Designing a minibinder against a choice-of-anchor D domain-containing protein

The target is a choice-of-anchor D domain-containing protein from Candidatus Binatus sp.

Target sequence: AHLKVKPSPQNFGKVKVGRSKNATLTLVNPARKGAPITFGNPMTTFAPAGASEFKSIGTTCGAQLMPRKKCKLTLQFGPDSVGPKSTTLTIFDNAGNANQVVPLSGKGE

Starting binder sequence: SEEELERIFKREFRKAGLPKPYEQLYPLMKENVKKELPGASEEEIAKEIVERARGIYREAEKLYEKAKSQ

Structure prediction before any mutation:
Amino acid sequence: AHLKVKPSPQNFGKVKVGRSKNATLTLVNPARKGAPITFGNPMTTFAPAGASEFKSIGTTCGAQLMPRKKCKLTLQFGPDSVGPKSTTLTIFDNAGNANQVVPLSGKGE
Amino acid sequence: SEEELERIFKREFRKAGLPKPYEQLYPLMKENVKKELPGASEEEIAKEIVERARGIYREAEKLYEKAKSQ
């Protein structure tokens, strides 16, 4: 199986300290048929731990993503200080392809 | 046995020193790895799952370092 994630990377741009901005990743199972993609629980983690400024705040993804279907993952960037911020998001699933890791960035101002 | 496979996986995962959430790749990848490596021993299957988990984590580190330098 093969999971497609877009956008990758995800840049939130400039956000004032104390405010936040949401972004949506679209996850796609592009196969026309075959096995579903199964997600982990928790579905995601951040590495290194940038948990306070980058968060996963919601998803339309169920436990599985069927062929030709897509779902969404909503992320939030809320900088605690001025300057560039970054982390990576890992999506846990059984697809096993490199698209499981998404670089995230933004800048507090 | 399934019990022995899980025991071996947990031992090998602990040795790898990966972050705890990566442990869930065992139930996520077990059946795929068995299918891709027919006839493999329980130890071989467990180690392959850990190696795939390690690869995902190293990719995350690599992409973080690249993003940080930009």

All structures here, and all gains, losses and neutral outcomes, are computed rather than measured.

What does Gln24→Ile/Leu28→Phe do in the binder's second helix? The variant is predicted to bind worse than the starting design, which remains the parent sequence. Ile24 still meets target Gly40 and Phe92, but cannot make glutamine's hydrogen bonds to the backbone of target Asn41 and Pro42. Phe28 keeps leucine's contacts and adds target Phe39, while binder Ala60 loses its backbone hydrogen bond to target Thr88. Either substitution could be responsible.

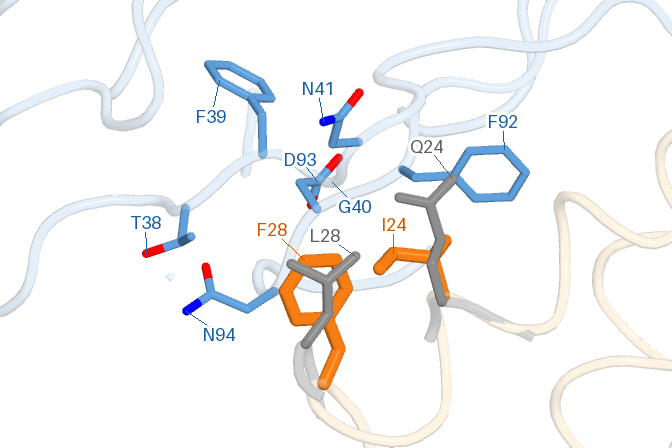
Gln24→Ile/Leu28→Phe is shown near target Phe39, Gly40 and Phe92, with old side chains gray, new ones orange and target residues blue. In every panel, a dashed line is a polar contact in that particular model; the text follows the consensus of the predictions, so the two can differ.

How does Leu28→Arg fare? It is expected to reduce affinity sharply. Leucine lies against target Thr38, Gly40, Phe92, Asp93 and Asn94. Arginine touches Asn94 and hydrogen-bonds to the Asp93 backbone but gives up the rest, and binder Tyr22 loses its packing against target Thr45 and Thr90. A long, charged side chain seems a poor replacement for leucine's compact, nonpolar surface.

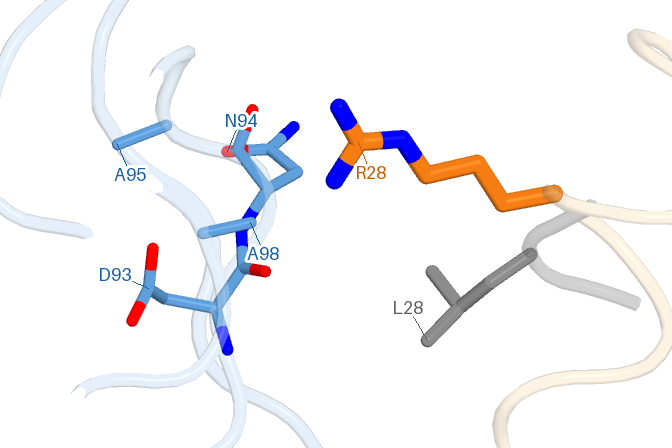
Leu28→Arg appears near target Asp93 and Asn94, with the old binder laid onto the new pose.

What follows from Lys35→Arg/Ala67→Gly? This variant is predicted to bind better and becomes the parent sequence. Position 35, in the second helix, has no lasting contact with the target as either residue. Position 67, in the third, only grazes target Ser86 before and after. The contacts do not explain the gain, and neither substitution can be credited alone.

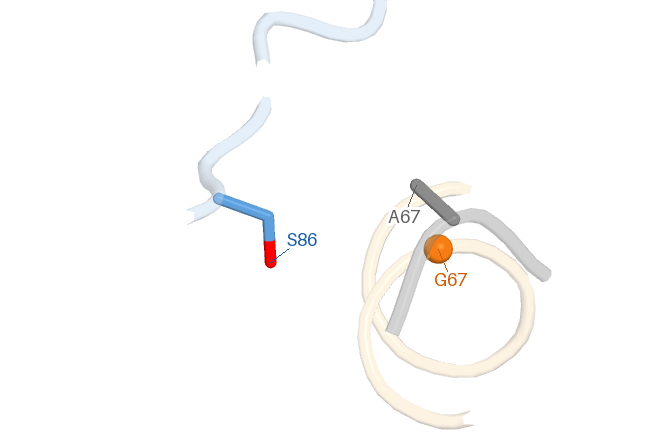
Ala67→Gly is shown beside target Ser86.

What is the effect of Ala60→Val in the third helix? It is predicted to weaken binding greatly. Alanine sits against target Thr88 and Val101, with a backbone hydrogen bond to Thr88. Valine touches both and reaches target Ala47, but the hydrogen bond disappears, as does binder Glu59's contact with Val101. The branched side chain may hold the helix away from the target's strands.

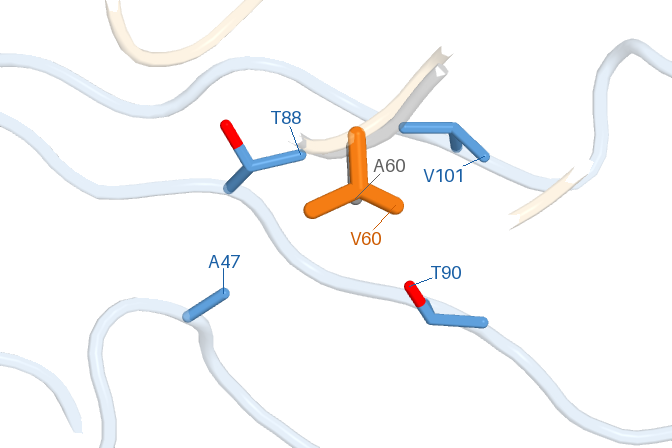
Ala60→Val is shown among target Ala47, Thr88, Thr90 and Val101.

How does Leu28→Trp/Asn32→Val compare with the parent sequence? It is far inferior by the score. Tryptophan keeps most of leucine's contacts, trading target Gly40 for Phe39. One helical turn along, valine loses asparagine's hydrogen bond to the backbone of target Asn94 and finds no stable contact in its place. The bulky ring, the missing bond or both may account for the result.

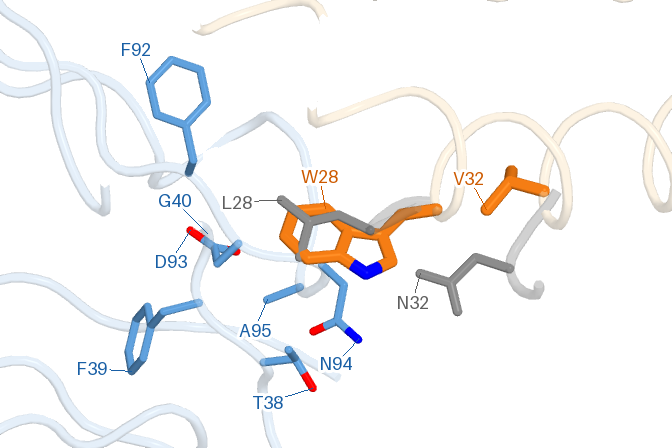
Leu28→Trp/Asn32→Val appears with target Phe39, Gly40, Phe92 and Asn94.

What happens with Tyr22→Glu/Gln24→Met, both in the second helix? The variant is predicted to bind much worse. In the parent sequence, Tyr22 rests against target Thr45, Thr90 and Phe92 and hydrogen-bonds to Thr90. The variant cannot be placed reliably on the target, so its contacts are unknown. Exchanging an aromatic ring for a charge while removing Gln24's amide plausibly undermines neighboring anchors.

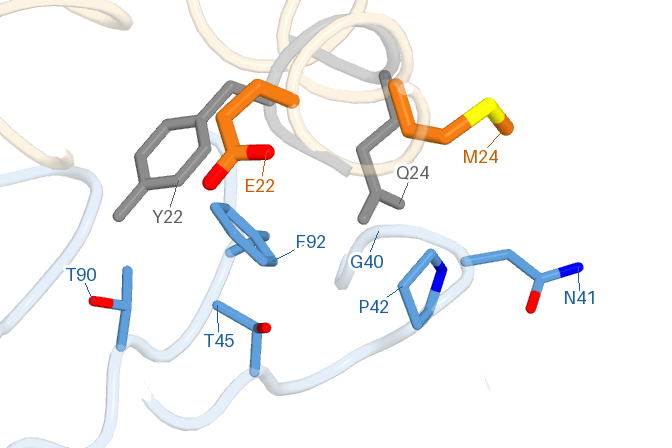
Tyr22→Glu/Gln24→Met is shown with target Asn41, Pro42, Thr45, Thr90 and Phe92.

What does Gln24→Leu do by itself? It is expected to reduce affinity. Leucine touches target Gly40, Asn41, Pro42 and Phe92, but its side chain cannot hydrogen-bond to the loop backbone, and binder Leu28 loses contact with target Asn94. Nonpolar contact apparently does not make up for glutamine's polar fit to this loop.

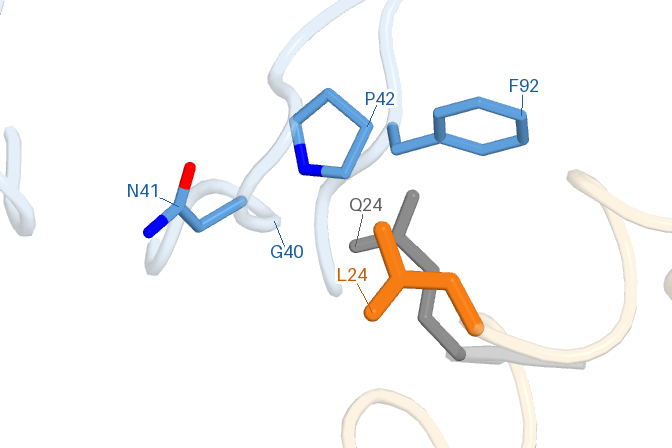
Gln24→Leu appears beside target Gly40, Asn41, Pro42 and Phe92.

Where does Gln24→Ser/Leu28→Gln stand? By the score it is greatly inferior to the parent sequence. No dependable binding arrangement emerges, so any explanation rests on the old contacts. Serine may be too short to span the target's Asn41 backbone and Phe92, while glutamine puts a polar group where leucine covered that aromatic ring.

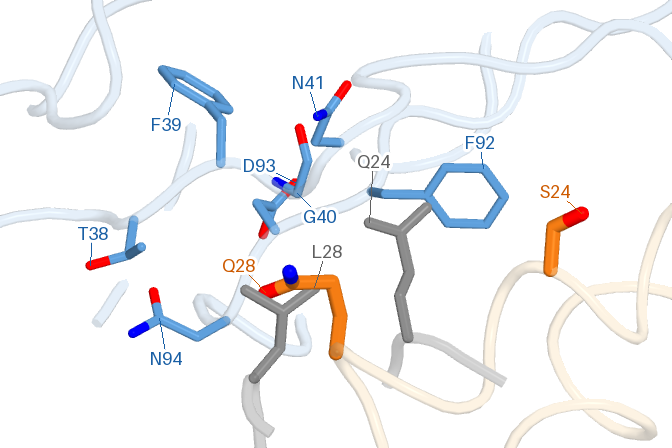
Gln24→Ser/Leu28→Gln is shown with target Thr38, Gly40, Asn41 and Phe92.

What comes of Pro21→Ala/Leu28→Ala? The pair is predicted to weaken binding severely. Pro21, in the second helix, originally lies against target Thr45 and Phe92. In the variant the binder shifts, leaving Ala21 just brushing target Asn99 and Val101, and Ala28 just brushing target Pro103. Binder Gln24 also loses its hydrogen bonds to the loop. The original side chains may together keep this helix in position.

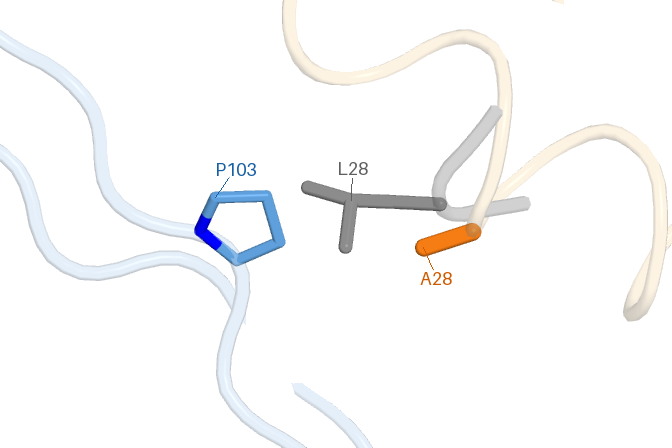
Leu28→Ala appears near target Pro103, with the old binder laid onto the new pose.

How does the third helix respond to Glu59→Leu/Tyr64→Ser? Predicted binding is essentially unchanged, and the parent sequence is kept. Position 59 touches target Val101 either way. Ser64 gives up tyrosine's packing against target Pro48 and Ser86, retains the Thr87 contact and the backbone hydrogen bond to Thr88, and adds one to Ser86. Binder Leu28 and Leu63 lose contact with target Gly40 and Val101, respectively. Gains and losses may offset each other.

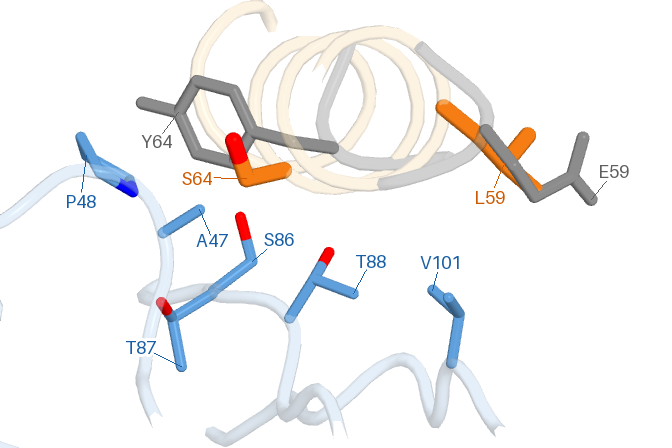
Glu59→Leu/Tyr64→Ser is shown with target Pro48, Ser86, Thr88 and Val101.

What is the result of Tyr22→Arg? The variant is predicted to bind far worse, and its position on the target is uncertain. This substitution isolates position 22. Arginine can donate hydrogen bonds, but probably cannot reproduce the fit of tyrosine's ring against target Thr45, Thr90 and Phe92.

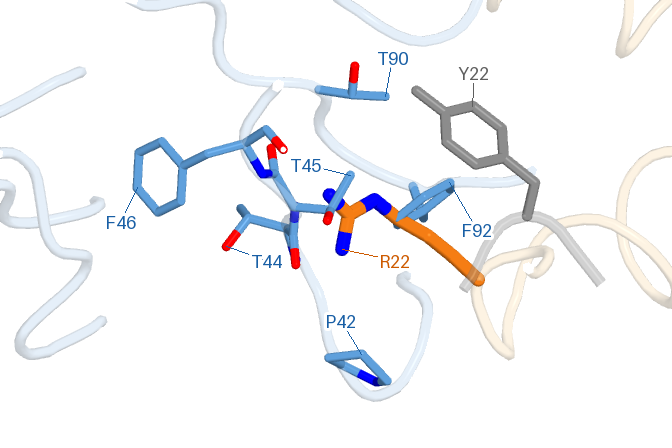
Tyr22→Arg is laid onto the earlier pose beside target Thr45, Thr90 and Phe92.

What about Tyr22→Leu/Tyr64→Asn? This pair is expected to reduce affinity greatly. Each contacting helix loses an aromatic ring, and no trustworthy model of the complex results. Because Tyr64 was replaced without a net penalty in an earlier pair, position 22 is the likelier cause, though leucine is not tested there alone.

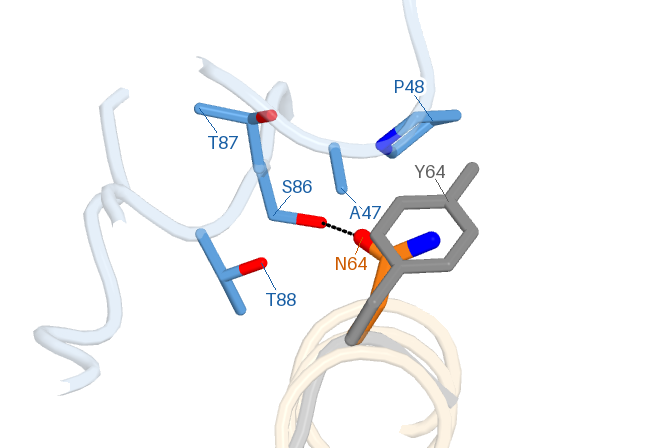
Tyr64→Asn appears with target Pro48, Ser86, Thr87 and Thr88.

How does Tyr22→Gly affect the design? It is predicted to weaken binding drastically, with no well-defined placement on the target. Glycine removes both the ring and the hydroxyl that met target Thr90, and its flexibility may also loosen the helix.

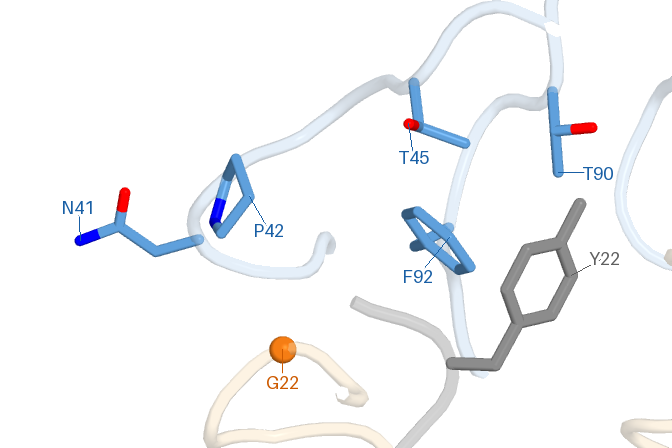
Tyr22→Gly is laid onto the earlier pose near target Thr45, Thr90 and Phe92.

What does Ala60→Leu/Leu63→Tyr do in the third helix? The variant is much inferior by the score. In the parent sequence, Ala60 and Leu63 share target Val101, and Leu63 also meets target Pro103. The new contacts cannot be assigned with confidence. Crowding at position 60 would agree with the valine result, although Tyr63 may contribute.

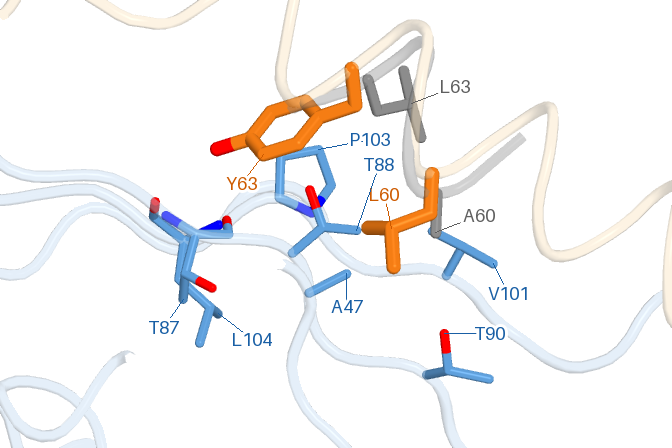
Ala60→Leu/Leu63→Tyr is laid onto the earlier pose beside target Thr88, Val101 and Pro103.

How does Gln24→Asn fare? It is predicted to bind worse. The shorter amide preserves the hydrogen bonds to target Asn41 and Pro42 but no longer reaches Phe92, and binder Ala60 loses its bond to target Thr88. Together with the leucine result, this suggests that position 24 needs both hydrogen bonding and glutamine's length.

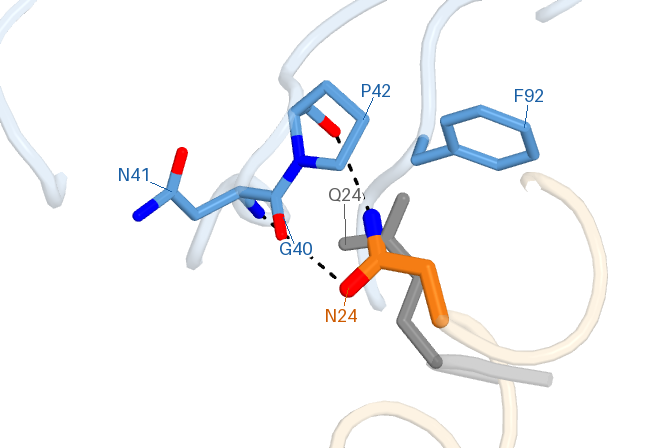
Gln24→Asn is shown with target Gly40, Asn41, Pro42 and Phe92.

What follows from Glu61→Met in the third helix? It is expected to enhance affinity, and the variant becomes the parent sequence. Glutamate makes no persistent target contact, whereas methionine settles against target Ala47 and Pro48, and binder Tyr57 now touches Ala47 too. Covering this nonpolar patch appears to outweigh losing binder Glu59's contact with target Val101 and binder Ala60's hydrogen bond to target Thr88.

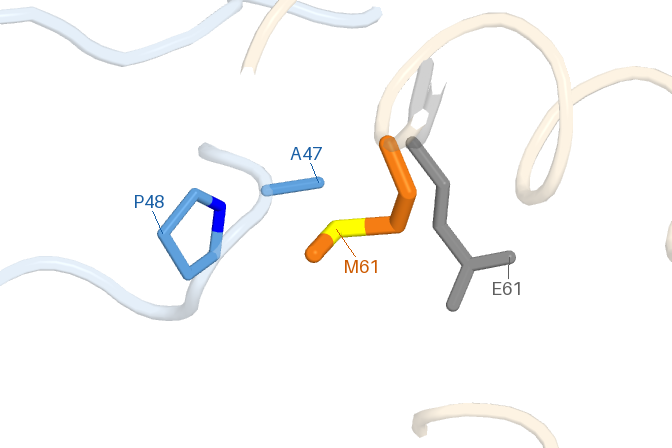
Glu61→Met appears beside target Ala47 and Pro48.

What is the effect of Tyr22→Asp/Leu28→Phe? The variant is predicted to bind much worse than the parent sequence and has no reliable docked arrangement. Short, charged aspartate probably cannot replace tyrosine against target Thr45, Thr90 and Phe92, but its effect cannot be separated from that of Phe28.

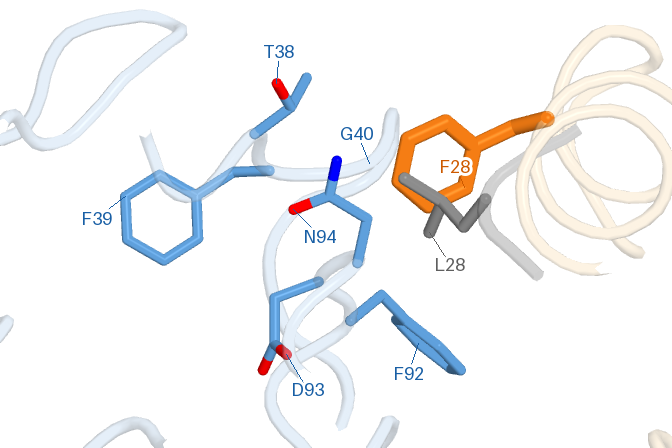
Leu28→Phe is shown with target Thr38, Gly40, Phe92 and Asn94.

The best design overall carries Lys35→Arg/Glu61→Met/Ala67→Gly. It is predicted to bind far better than the starting design, and its interface is modelled with confidence.

Final binder sequence: SEEELERIFKREFRKAGLPKPYEQLYPLMKENVKRELPGASEEEIAKEIVERARGIYREAMKLYEKGKSQ

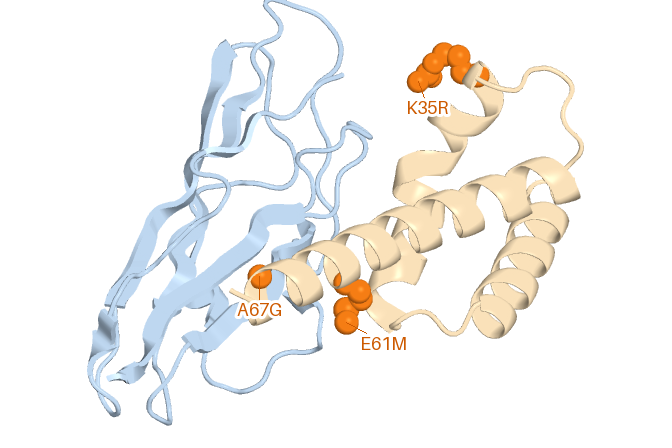
The whole final complex shows the target in pale blue, the binder in pale orange and side chains that differ from the start as orange spheres.

The predictions favor a second helix that surrounds target Phe92 with binder Pro21, Tyr22, Gln24, Leu25 and Leu28. Position 22 appears to need tyrosine, for its ring and its hydrogen bond to target Thr90. Position 24 suits an amide long enough to reach both Phe92 and the target's loop backbone, and position 28 suits a medium-sized aliphatic residue. Binder Asn32 adds a hydrogen bond to the backbone of target Asn94.

On the third helix, the predictions favor small Ala60, nonpolar Met61 against target Ala47 and Pro48, and retaining Leu63 against target Val101 and Pro103. Binder positions 59 and 64 seem more tolerant, and Arg35 with Gly67 helps for reasons the contacts leave open. They argue against charge at positions 22 and 28, losing the ring at 22, a shorter or nonpolar residue at 24, and extra bulk at 60.